The target was a gamma-glutamylcyclotransferase family protein from Photobacterium.

Target sequence: MELVFVYGTLRRGESNHALLQHAKCLGEAVVSSGYVLHDLGPYPGVIVDKHSQAPLHGEVYQVDSETFAALDRLEEYPTGYDRELVVTPYGAAWLYVYLHSVTHAPVISNGDWCRR

Starting antibody Fv, numbered sequentially along each chain: VH: EVQLQESGPSLVKPSQTLSLTCSVTGDSVTAGYWSWIRKFPGNKLEYMGYIYYNGRADYHPSLKSRISITRDTSKNQYYLQLNSVTTEDTATYYCARGRGSYWGQGTSVTVSS VL: DIVLTQSPATLSVTPGDSVSLSCRASQSIDLFLHWYQQKSHESPRLLIKYTRELFSGIPSRFSGSGSGTDFTLSINSVETEDFGMYFCQQVYEDPYTFGGGTKLEIK

Computed backbone of the complex, before any changes:
Amino acid sequence: MELVFVYGTLRRGESNHALLQHAKCLGEAVVSSGYVLHDLGPYPGVIVDKHSQAPLHGEVYQVDSETFAALDRLEEYPTGYDRELVVTPYGAAWLYVYLHSVTHAPVISNGDWCRR
Amino acid sequence: EVQLQESGPSLVKPSQTLSLTCSVTGDSVTAGYWSWIRKFPGNKLEYMGYIYYNGRADYHPSLKSRISITRDTSKNQYYLQLNSVTTEDTATYYCARGRGSYWGQGTSVTVSS
Amino acid sequence: DIVLTQSPATLSVTPGDSVSLSCRASQSIDLFLHWYQQKSHESPRLLIKYTRELFSGIPSRFSGSGSGTDFTLSINSVETEDFGMYFCQQVYEDPYTFGGGTKLEIK
Repeated sequence: MELVFVYGTLRRGESNHALLQHAKCLGEAVVSSGYVLHDLGPYPGVIVDKHSQAPLHGEVYQVDSETFAALDRLEEYPTGYDRELVVTPYGAAWLYVYLHSVTHAPVISNGDWCRR
Repeated sequence: EVQLQESGPSLVKPSQTLSLTCSVTGDSVTAGYWSWIRKFPGNKLEYMGYIYYNGRADYHPSLKSRISITRDTSKNQYYLQLNSVTTEDTATYYCARGRGSYWGQGTSVTVSS
Repeated sequence: DIVLTQSPATLSVTPGDSVSLSCRASQSIDLFLHWYQQKSHESPRLLIKYTRELFSGIPSRFSGSGSGTDFTLSINSVETEDFGMYFCQQVYEDPYTFGGGTKLEIK
């Protein structure tokens, strides 16, 4: 079992949430620094920026190996997104970071895909 | 697939500036962040610094007064400049994606008079 | 700076042996440790990220364990291509630092 922090289309009410239908939601969390959320259009991506103080809002799920593999396929790991570990109140959780350029993608300054 | 290749001089005299180029293919230097890492004789590795997607750079505190990392997005390259080198800067220099997920082949630099 | 101490400095083994390499941190780094391999005349390559996650393309004979201050890289049934240097790296806080390395060599 692994923990995953989801910030985009996997969140409750979002288009890909069904991939987590059998996963236990541990709750909402905010990653307080180190990432910048960008609007890629149909989905978001986060970029590492260790100087960012912008919040990143998300939800933490406990996933089995089958679910984790399905998430990796959705995110095209390791070529579309990479995985990084972040500290949450529920423990260390995997975060998908976008691997391609965001030069033309607007910042979601409040860090919340669901309230963009 | 992301590929990185270092280029630059193999010999630099003390007090001069070491300038290296990293050429990136397979992704944009504006995607994520990119680092310079060096390996000293005796197998000691040191992160020198990083350049982020927006062009901002961070440096190891011991190098901050004499290091510069920059980029040219039109050439998809990023650069290391290390001023006032001494023999203690003799090392193999690597460019790398992020914290080290992909590495260049390395370029050996000797600082000698 | 967080100091990583790797032991042993050199480990001599025969192909087919199973081995464990140690990395100890000067303070807790949670799970924020990576492992790299560097063979002779090659660049380092990432083996394991965040203590236990195998990087893409790395054989399953490699595994990682630990947390906090004590970490282990294990190689189940060493193959001839596994000889070389192994480095741990902490990614917990700046500046990121490396251990001094363990040389895995043929007995």

Every structure and outcome here was a computed prediction about the interface, not a laboratory measurement.

The first variant, bearing heavy-chain Ser101Asn in CDR-H3, was predicted to perform about like the starting sequence. The serine had made no steady contact with the target, whereas the longer asparagine hydrogen-bonded to target Asp82. The extra bond brought no clear advantage, and the starting design remained the parent sequence, the best so far and the one on which the next variant was built.

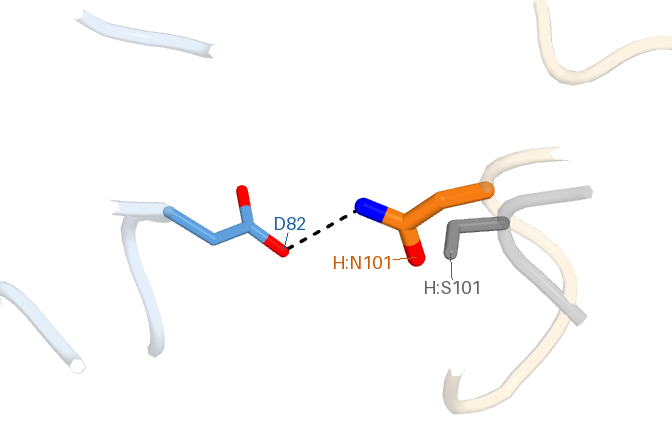
Heavy-chain Ser101Asn beside target Asp82, with the old side chain in gray, the new one in orange and the target residue in blue. The close-ups each come from a single predicted structure, whose polar contacts are dashed; the text counts only contacts that most of the models share.

For heavy-chain Arg56Thr in CDR-H2, the computed verdict was neutral. The arginine had lain against target His51 and hydrogen-bonded to it, while the much shorter threonine only grazed that residue. Light-chain Tyr96 also lost its packing against target Lys50. These losses cost little, which suggested that the arginine's contacts were dispensable. The mutation was not carried forward.

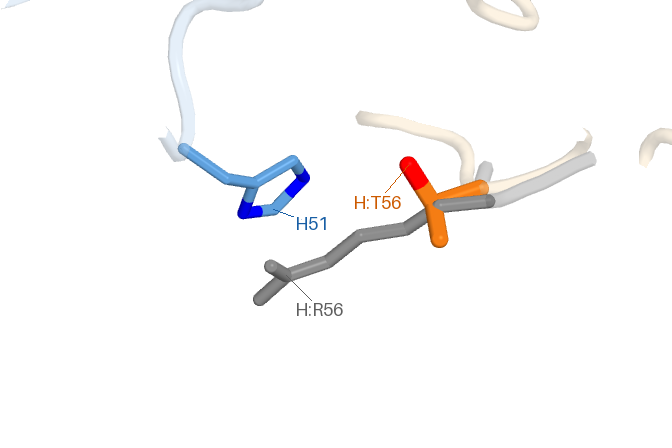
Heavy-chain Arg56Thr beside target His51.

When introduced into CDR-L1, light-chain Leu31Thr impaired predicted binding. The leucine had rested against Leu85 on a target strand, a pairing of two hydrophobic side chains that the shorter, more polar threonine scarcely maintained. Heavy-chain Tyr52 gained a contact with target Val48, but this apparently did not compensate, and the leucine was kept.

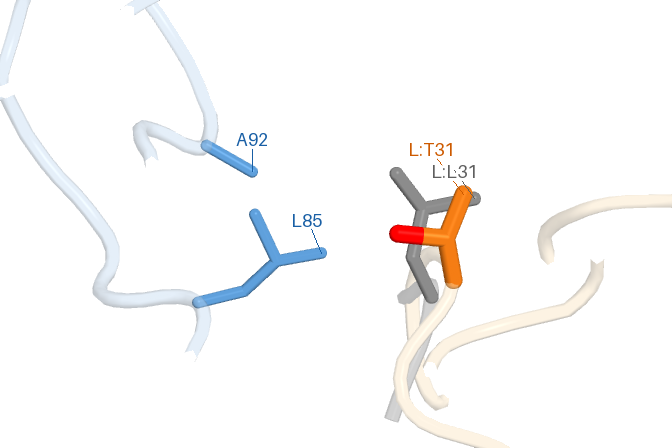
Light-chain Leu31Thr with target Leu85 and Ala92.

Heavy-chain Ala31Ile in CDR-H1 was predicted to be affinity-reducing. The alanine had sat against target His100, and the isoleucine touched both Leu99 and His100 in that loop. Heavy-chain Tyr52 also gained a hydrogen bond to the backbone of target Lys50. However, heavy-chain Asp27 and Thr30 lost their hydrogen bonds to target His100 and Ser101, and heavy-chain Tyr53 came away from target Val102. The branched side chain probably pushed the two loops apart, and it was dropped.

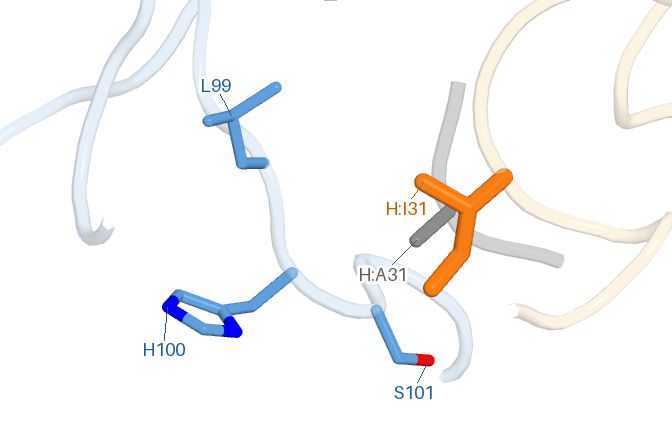
Heavy-chain Ala31Ile with target Leu99, His100 and Ser101.

Predicted affinity for the heavy-chain Tyr33Ser variant went down sharply. In the parent sequence, this CDR-H1 tyrosine had covered target Val48; with serine, the antibody could not be placed on the target with confidence. A small polar side chain was presumably no substitute for an aromatic ring over a hydrophobic residue. The tyrosine stayed.

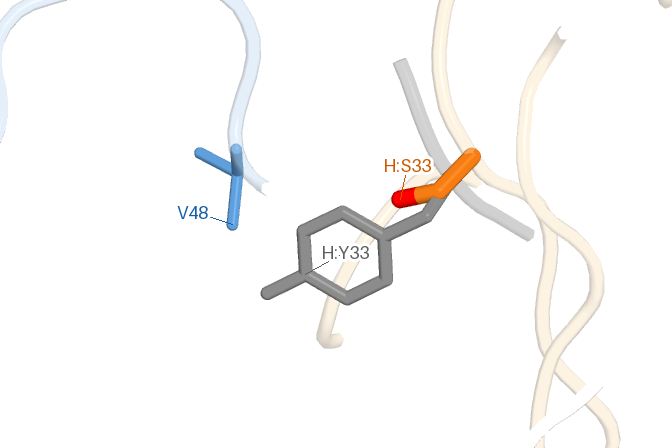
Heavy-chain Tyr33Ser near target Val48, with the variant laid onto the pose of the parent sequence.

For heavy-chain Arg97Val in CDR-H3, modelled binding was lower. The arginine had hydrogen-bonded to the backbone of target Leu99, which a short, nonpolar valine side chain cannot do. The variant gave no reliable binding geometry, so the loss of this bond was only a plausible explanation. The parent sequence was unchanged.

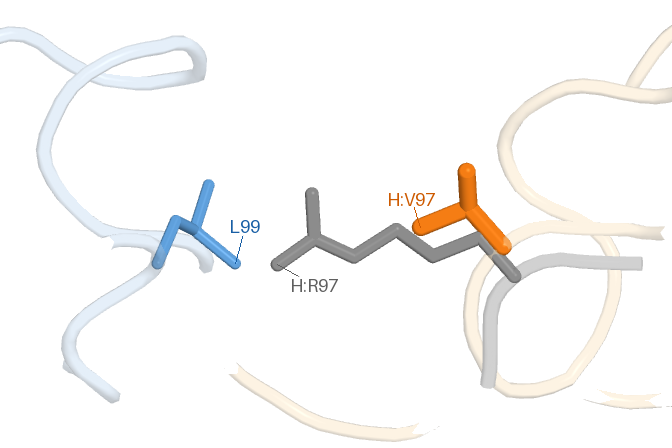
Heavy-chain Arg97Val near target Leu99.

The binder bearing both heavy-chain Thr30Tyr and heavy-chain Arg56Phe was predicted to underperform the parent sequence. The threonine in CDR-H1 had hydrogen-bonded to target Ser101, and the arginine had bonded to and lain against target His51. With aromatic rings at both positions, the arrangement of the complex became uncertain. The earlier tolerance of threonine at heavy-chain position 56 cast some suspicion on the new tyrosine, but neither mutation was tested alone, and neither was kept.

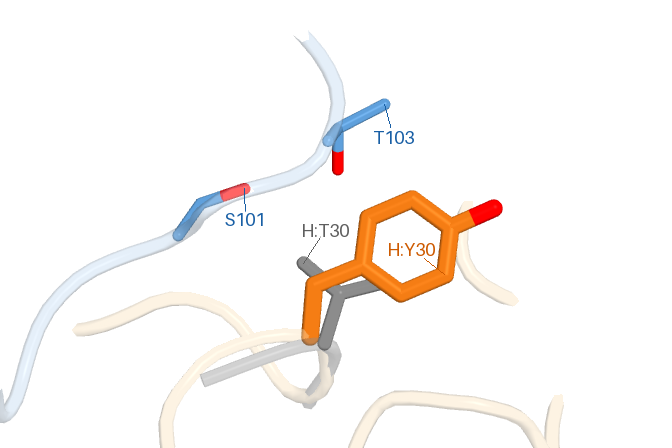
Heavy-chain Thr30Tyr with target Ser101 and Thr103.

The computed verdict on heavy-chain Ala31Val was a loss. The alanine's methyl group had fitted against target His100, whereas the valine variant yielded no trustworthy structure from which to read contacts. Like isoleucine, valine branches close to the backbone, and the two results together suggested that there was little room beside this target loop. The valine was discarded.

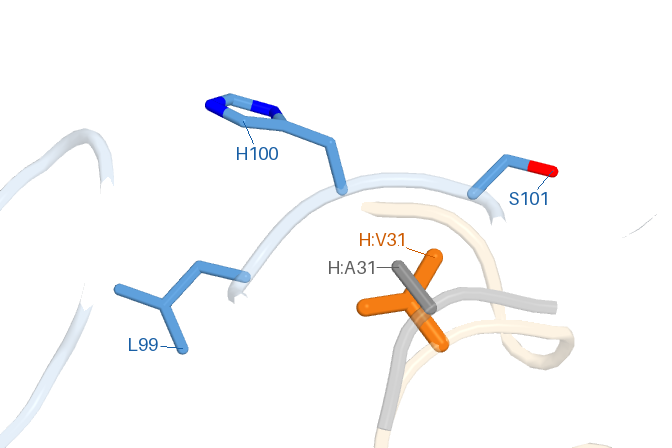
Heavy-chain Ala31Val with target Leu99, His100 and Ser101.

When introduced into CDR-H1, heavy-chain Val29Ile had no clear effect on predicted binding. Neither residue made a lasting contact with the target, so the conservative exchange probably left the binding surface much as it was. It was not carried forward.

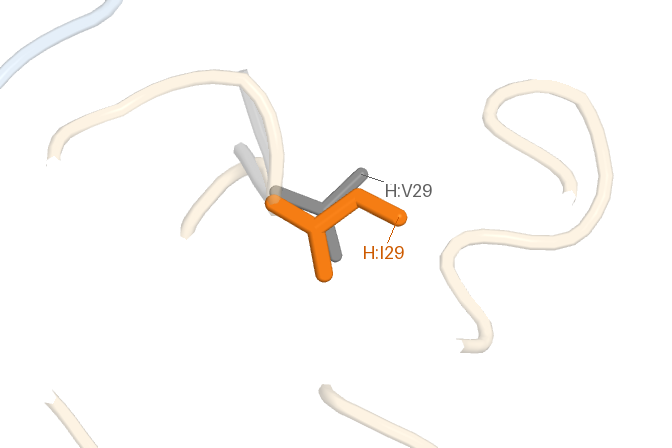
Heavy-chain Val29Ile, with no target residue close enough to be drawn.

The combination of heavy-chain Ala31Lys and light-chain Asp94Tyr was predicted to be strongly affinity-reducing. The first mutation put a long, charged side chain where alanine had met target His100. The second removed the CDR-L3 carboxylate that had formed a salt bridge with target Lys50. No dependable complex emerged, and crowding, the lost charge pair or both could have been responsible. Both mutations were dropped.

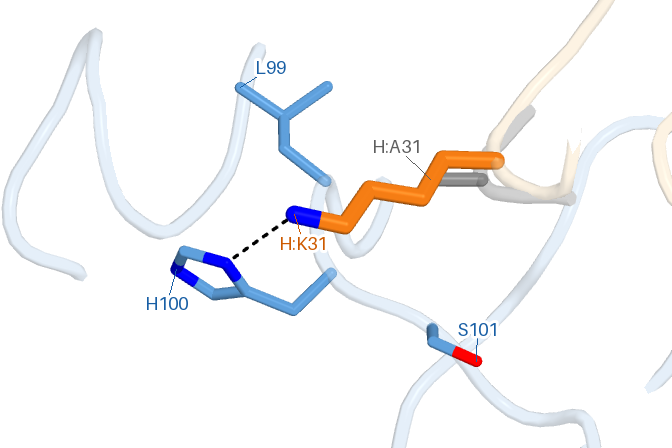
Heavy-chain Ala31Lys with target Leu99, His100 and Ser101.

Predicted affinity for the heavy-chain Ala31Gly variant went up. Where the alanine had pressed on target His100, the glycine only brushed target Leu99, His100 and Ser101. The new contacts appeared elsewhere: heavy-chain Arg97 now packed against target Leu99, and light-chain Phe55 against target Pro78. Removing the methyl group, or freeing the backbone, may have let the antibody settle more closely, which agreed with the poor showing of every larger residue tried here. This variant became the parent sequence.

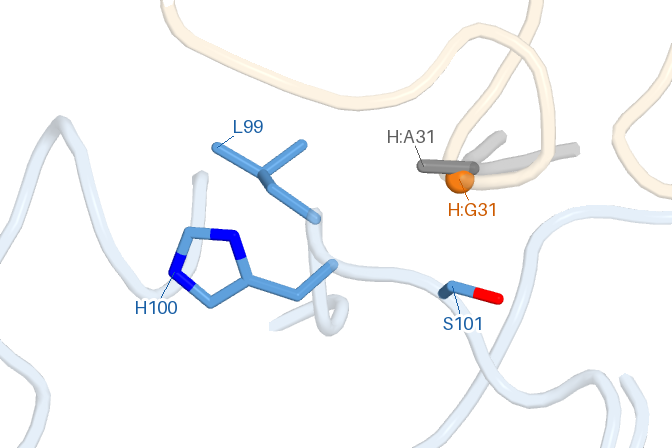
Heavy-chain Ala31Gly with target Leu99, His100 and Ser101.

For heavy-chain Arg56Asn, modelled binding held about steady. In the new parent sequence the arginine had lain against target His51, while the asparagine made no consistent target contact. As with threonine, a small polar residue seemed to serve about as well as the long, charged one. The arginine was left in place.

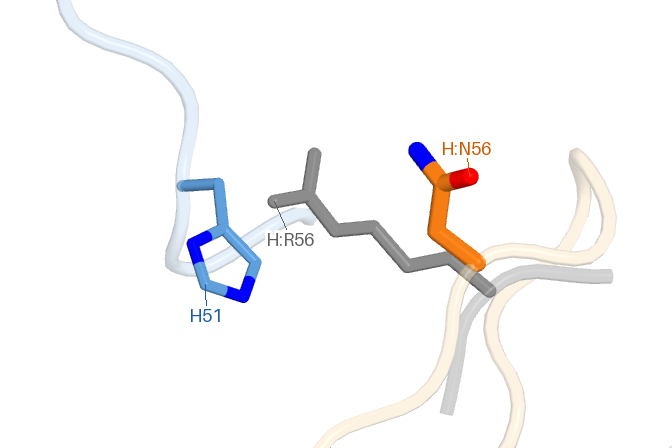
Heavy-chain Arg56Asn near target His51.

The binder bearing heavy-chain Tyr52Gly was predicted to fall far short of the parent sequence. This CDR-H2 tyrosine had packed against Lys50 and His51 in a target loop, and without it the antibody found no well-defined position. Glycine probably left a gap where the ring had supported that loop, and may also have loosened CDR-H2. The mutation was not kept.

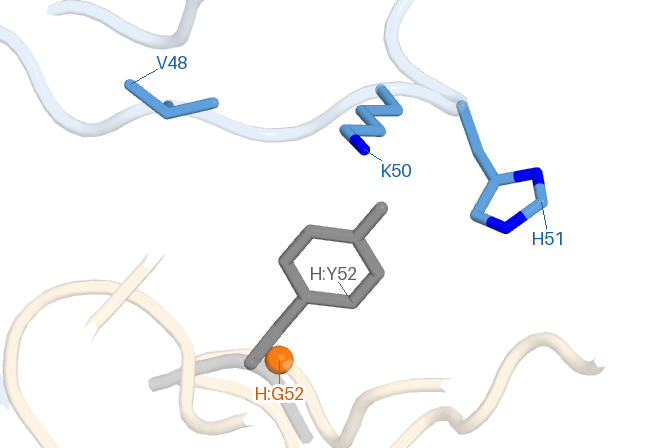
Heavy-chain Tyr52Gly with target Val48, Lys50 and His51.

For light-chain Thr51Val together with light-chain Ser56Ile, both in CDR-L2, the computed verdict was a gain. Light-chain position 51 had no regular contact with the target before or after. At light-chain position 56, both serine and isoleucine touched target Pro78, but isoleucine offered more nonpolar surface to the proline ring. That was a plausible source of the gain, although this variant could not separate the two mutations. Both entered the parent sequence.

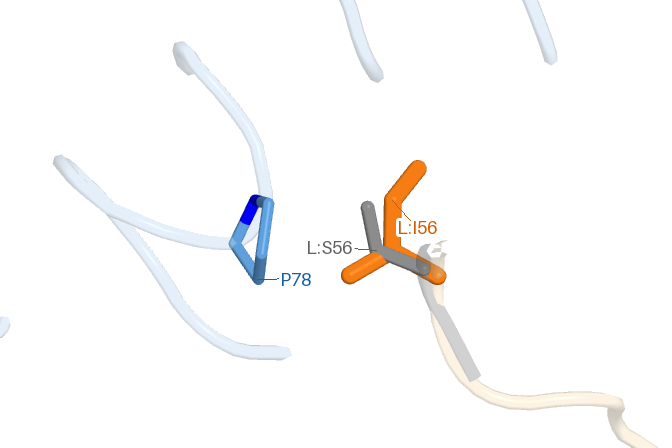
Light-chain Ser56Ile beside target Pro78.

When introduced into this updated parent sequence, heavy-chain Ser101Asn improved predicted binding. Once again, a serine with no stable target contact gave way to an asparagine that hydrogen-bonded to target Asp82, an amide being a natural donor for a carboxylate. The same bond had made no clear difference in the starting design, so its value appeared to depend on the intervening mutations; the contacts did not show why. The asparagine was carried forward.

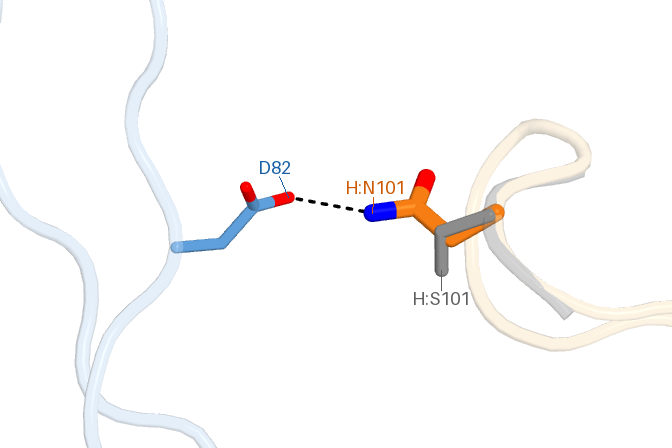
Heavy-chain Ser101Asn beside target Asp82.

Heavy-chain Tyr52Ile was computed to be strongly affinity-reducing. The tyrosine had lain against target Lys50, whereas the isoleucine met target Asp49 instead, placing a nonpolar side chain by an acidic residue. Taken with the glycine result, this suggested that hydrophobic bulk was not enough and that the flat ring suited the lysine's long side chain. The tyrosine was retained.

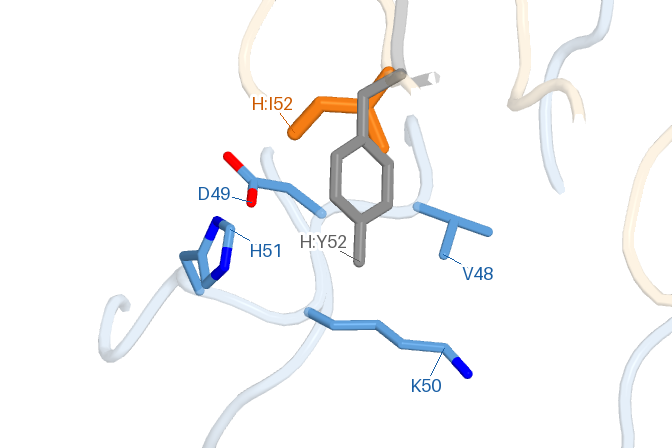
Heavy-chain Tyr52Ile with target Val48, Asp49, Lys50 and His51.

Predicted affinity for the light-chain Ile56Ser variant went down. This reversion restored the serine while leaving light-chain Val51 in place, so it showed that the isoleucine contributed in its own right. Both residues contacted target Pro78, and the difference probably lay in how well a larger hydrophobic side chain covered the proline. The isoleucine stayed.

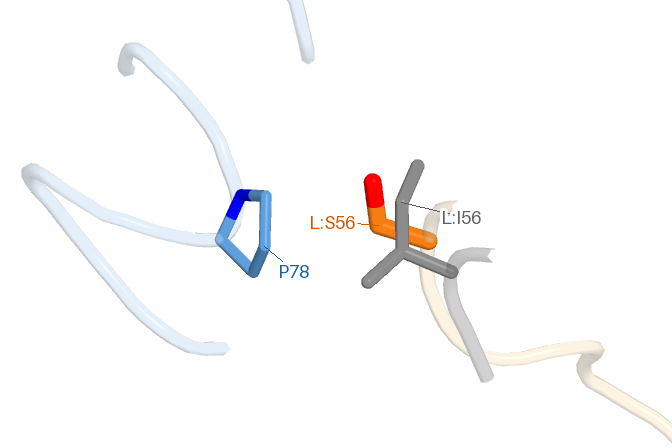
Light-chain Ile56Ser beside target Pro78.

The best design overall carried heavy-chain Ala31Gly and Ser101Asn with light-chain Thr51Val and Ser56Ile. It was predicted to bind far better than the starting design, and its interface was modelled with confidence.

Final sequence: VH: EVQLQESGPSLVKPSQTLSLTCSVTGDSVTGGYWSWIRKFPGNKLEYMGYIYYNGRADYHPSLKSRISITRDTSKNQYYLQLNSVTTEDTATYYCARGRGNYWGQGTSVTVSS VL: DIVLTQSPATLSVTPGDSVSLSCRASQSIDLFLHWYQQKSHESPRLLIKYVRELFIGIPSRFSGSGSGTDFTLSINSVETEDFGMYFCQQVYEDPYTFGGGTKLEIK

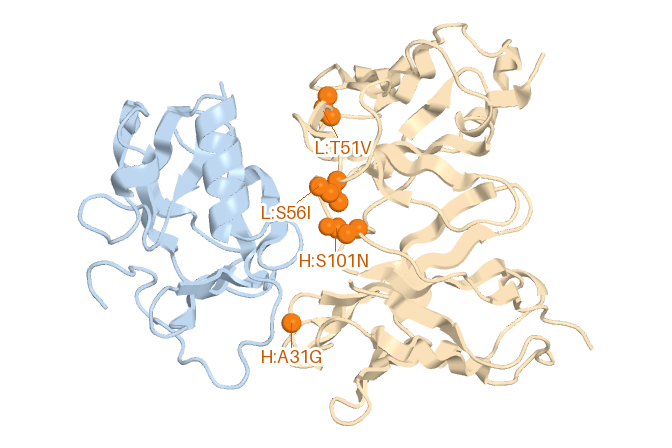
The whole final complex, with the target in pale blue, the antibody in pale orange and the side chains that differ from the start as orange spheres.

Against this target, the predictions favored aromatic rings facing target Val48 to His51, above all heavy-chain Tyr33 and Tyr52, whose replacement caused large losses. Beside target Leu99 to Ser101, they favored glycine at heavy-chain position 31 and a long hydrogen-bond donor, arginine, at heavy-chain position 97, with room for heavy-chain Asp27 and Thr30 to keep their hydrogen bonds. They preferred sizeable hydrophobic side chains at light-chain Leu31 against target Leu85 and light-chain Ile56 against target Pro78. Heavy-chain Asn101, bonded to target Asp82, helped once the other mutations were present.

The final model also kept salt bridges from heavy-chain Arg99 to target Glu84, and from light-chain Lys49, Arg52, Glu53 and Asp94 to target Asp82, Glu2, Arg83 and Lys50, respectively. None of these was tested alone, nor was light-chain Val51. Heavy-chain position 56 tolerated small polar residues, and heavy-chain position 29 tolerated isoleucine. The predictions argued against adding bulk at heavy-chain position 31, removing the rings of heavy-chain Tyr33 or Tyr52, trading heavy-chain Arg97 for a short nonpolar residue, and placing small polar side chains against target Leu85 or Pro78.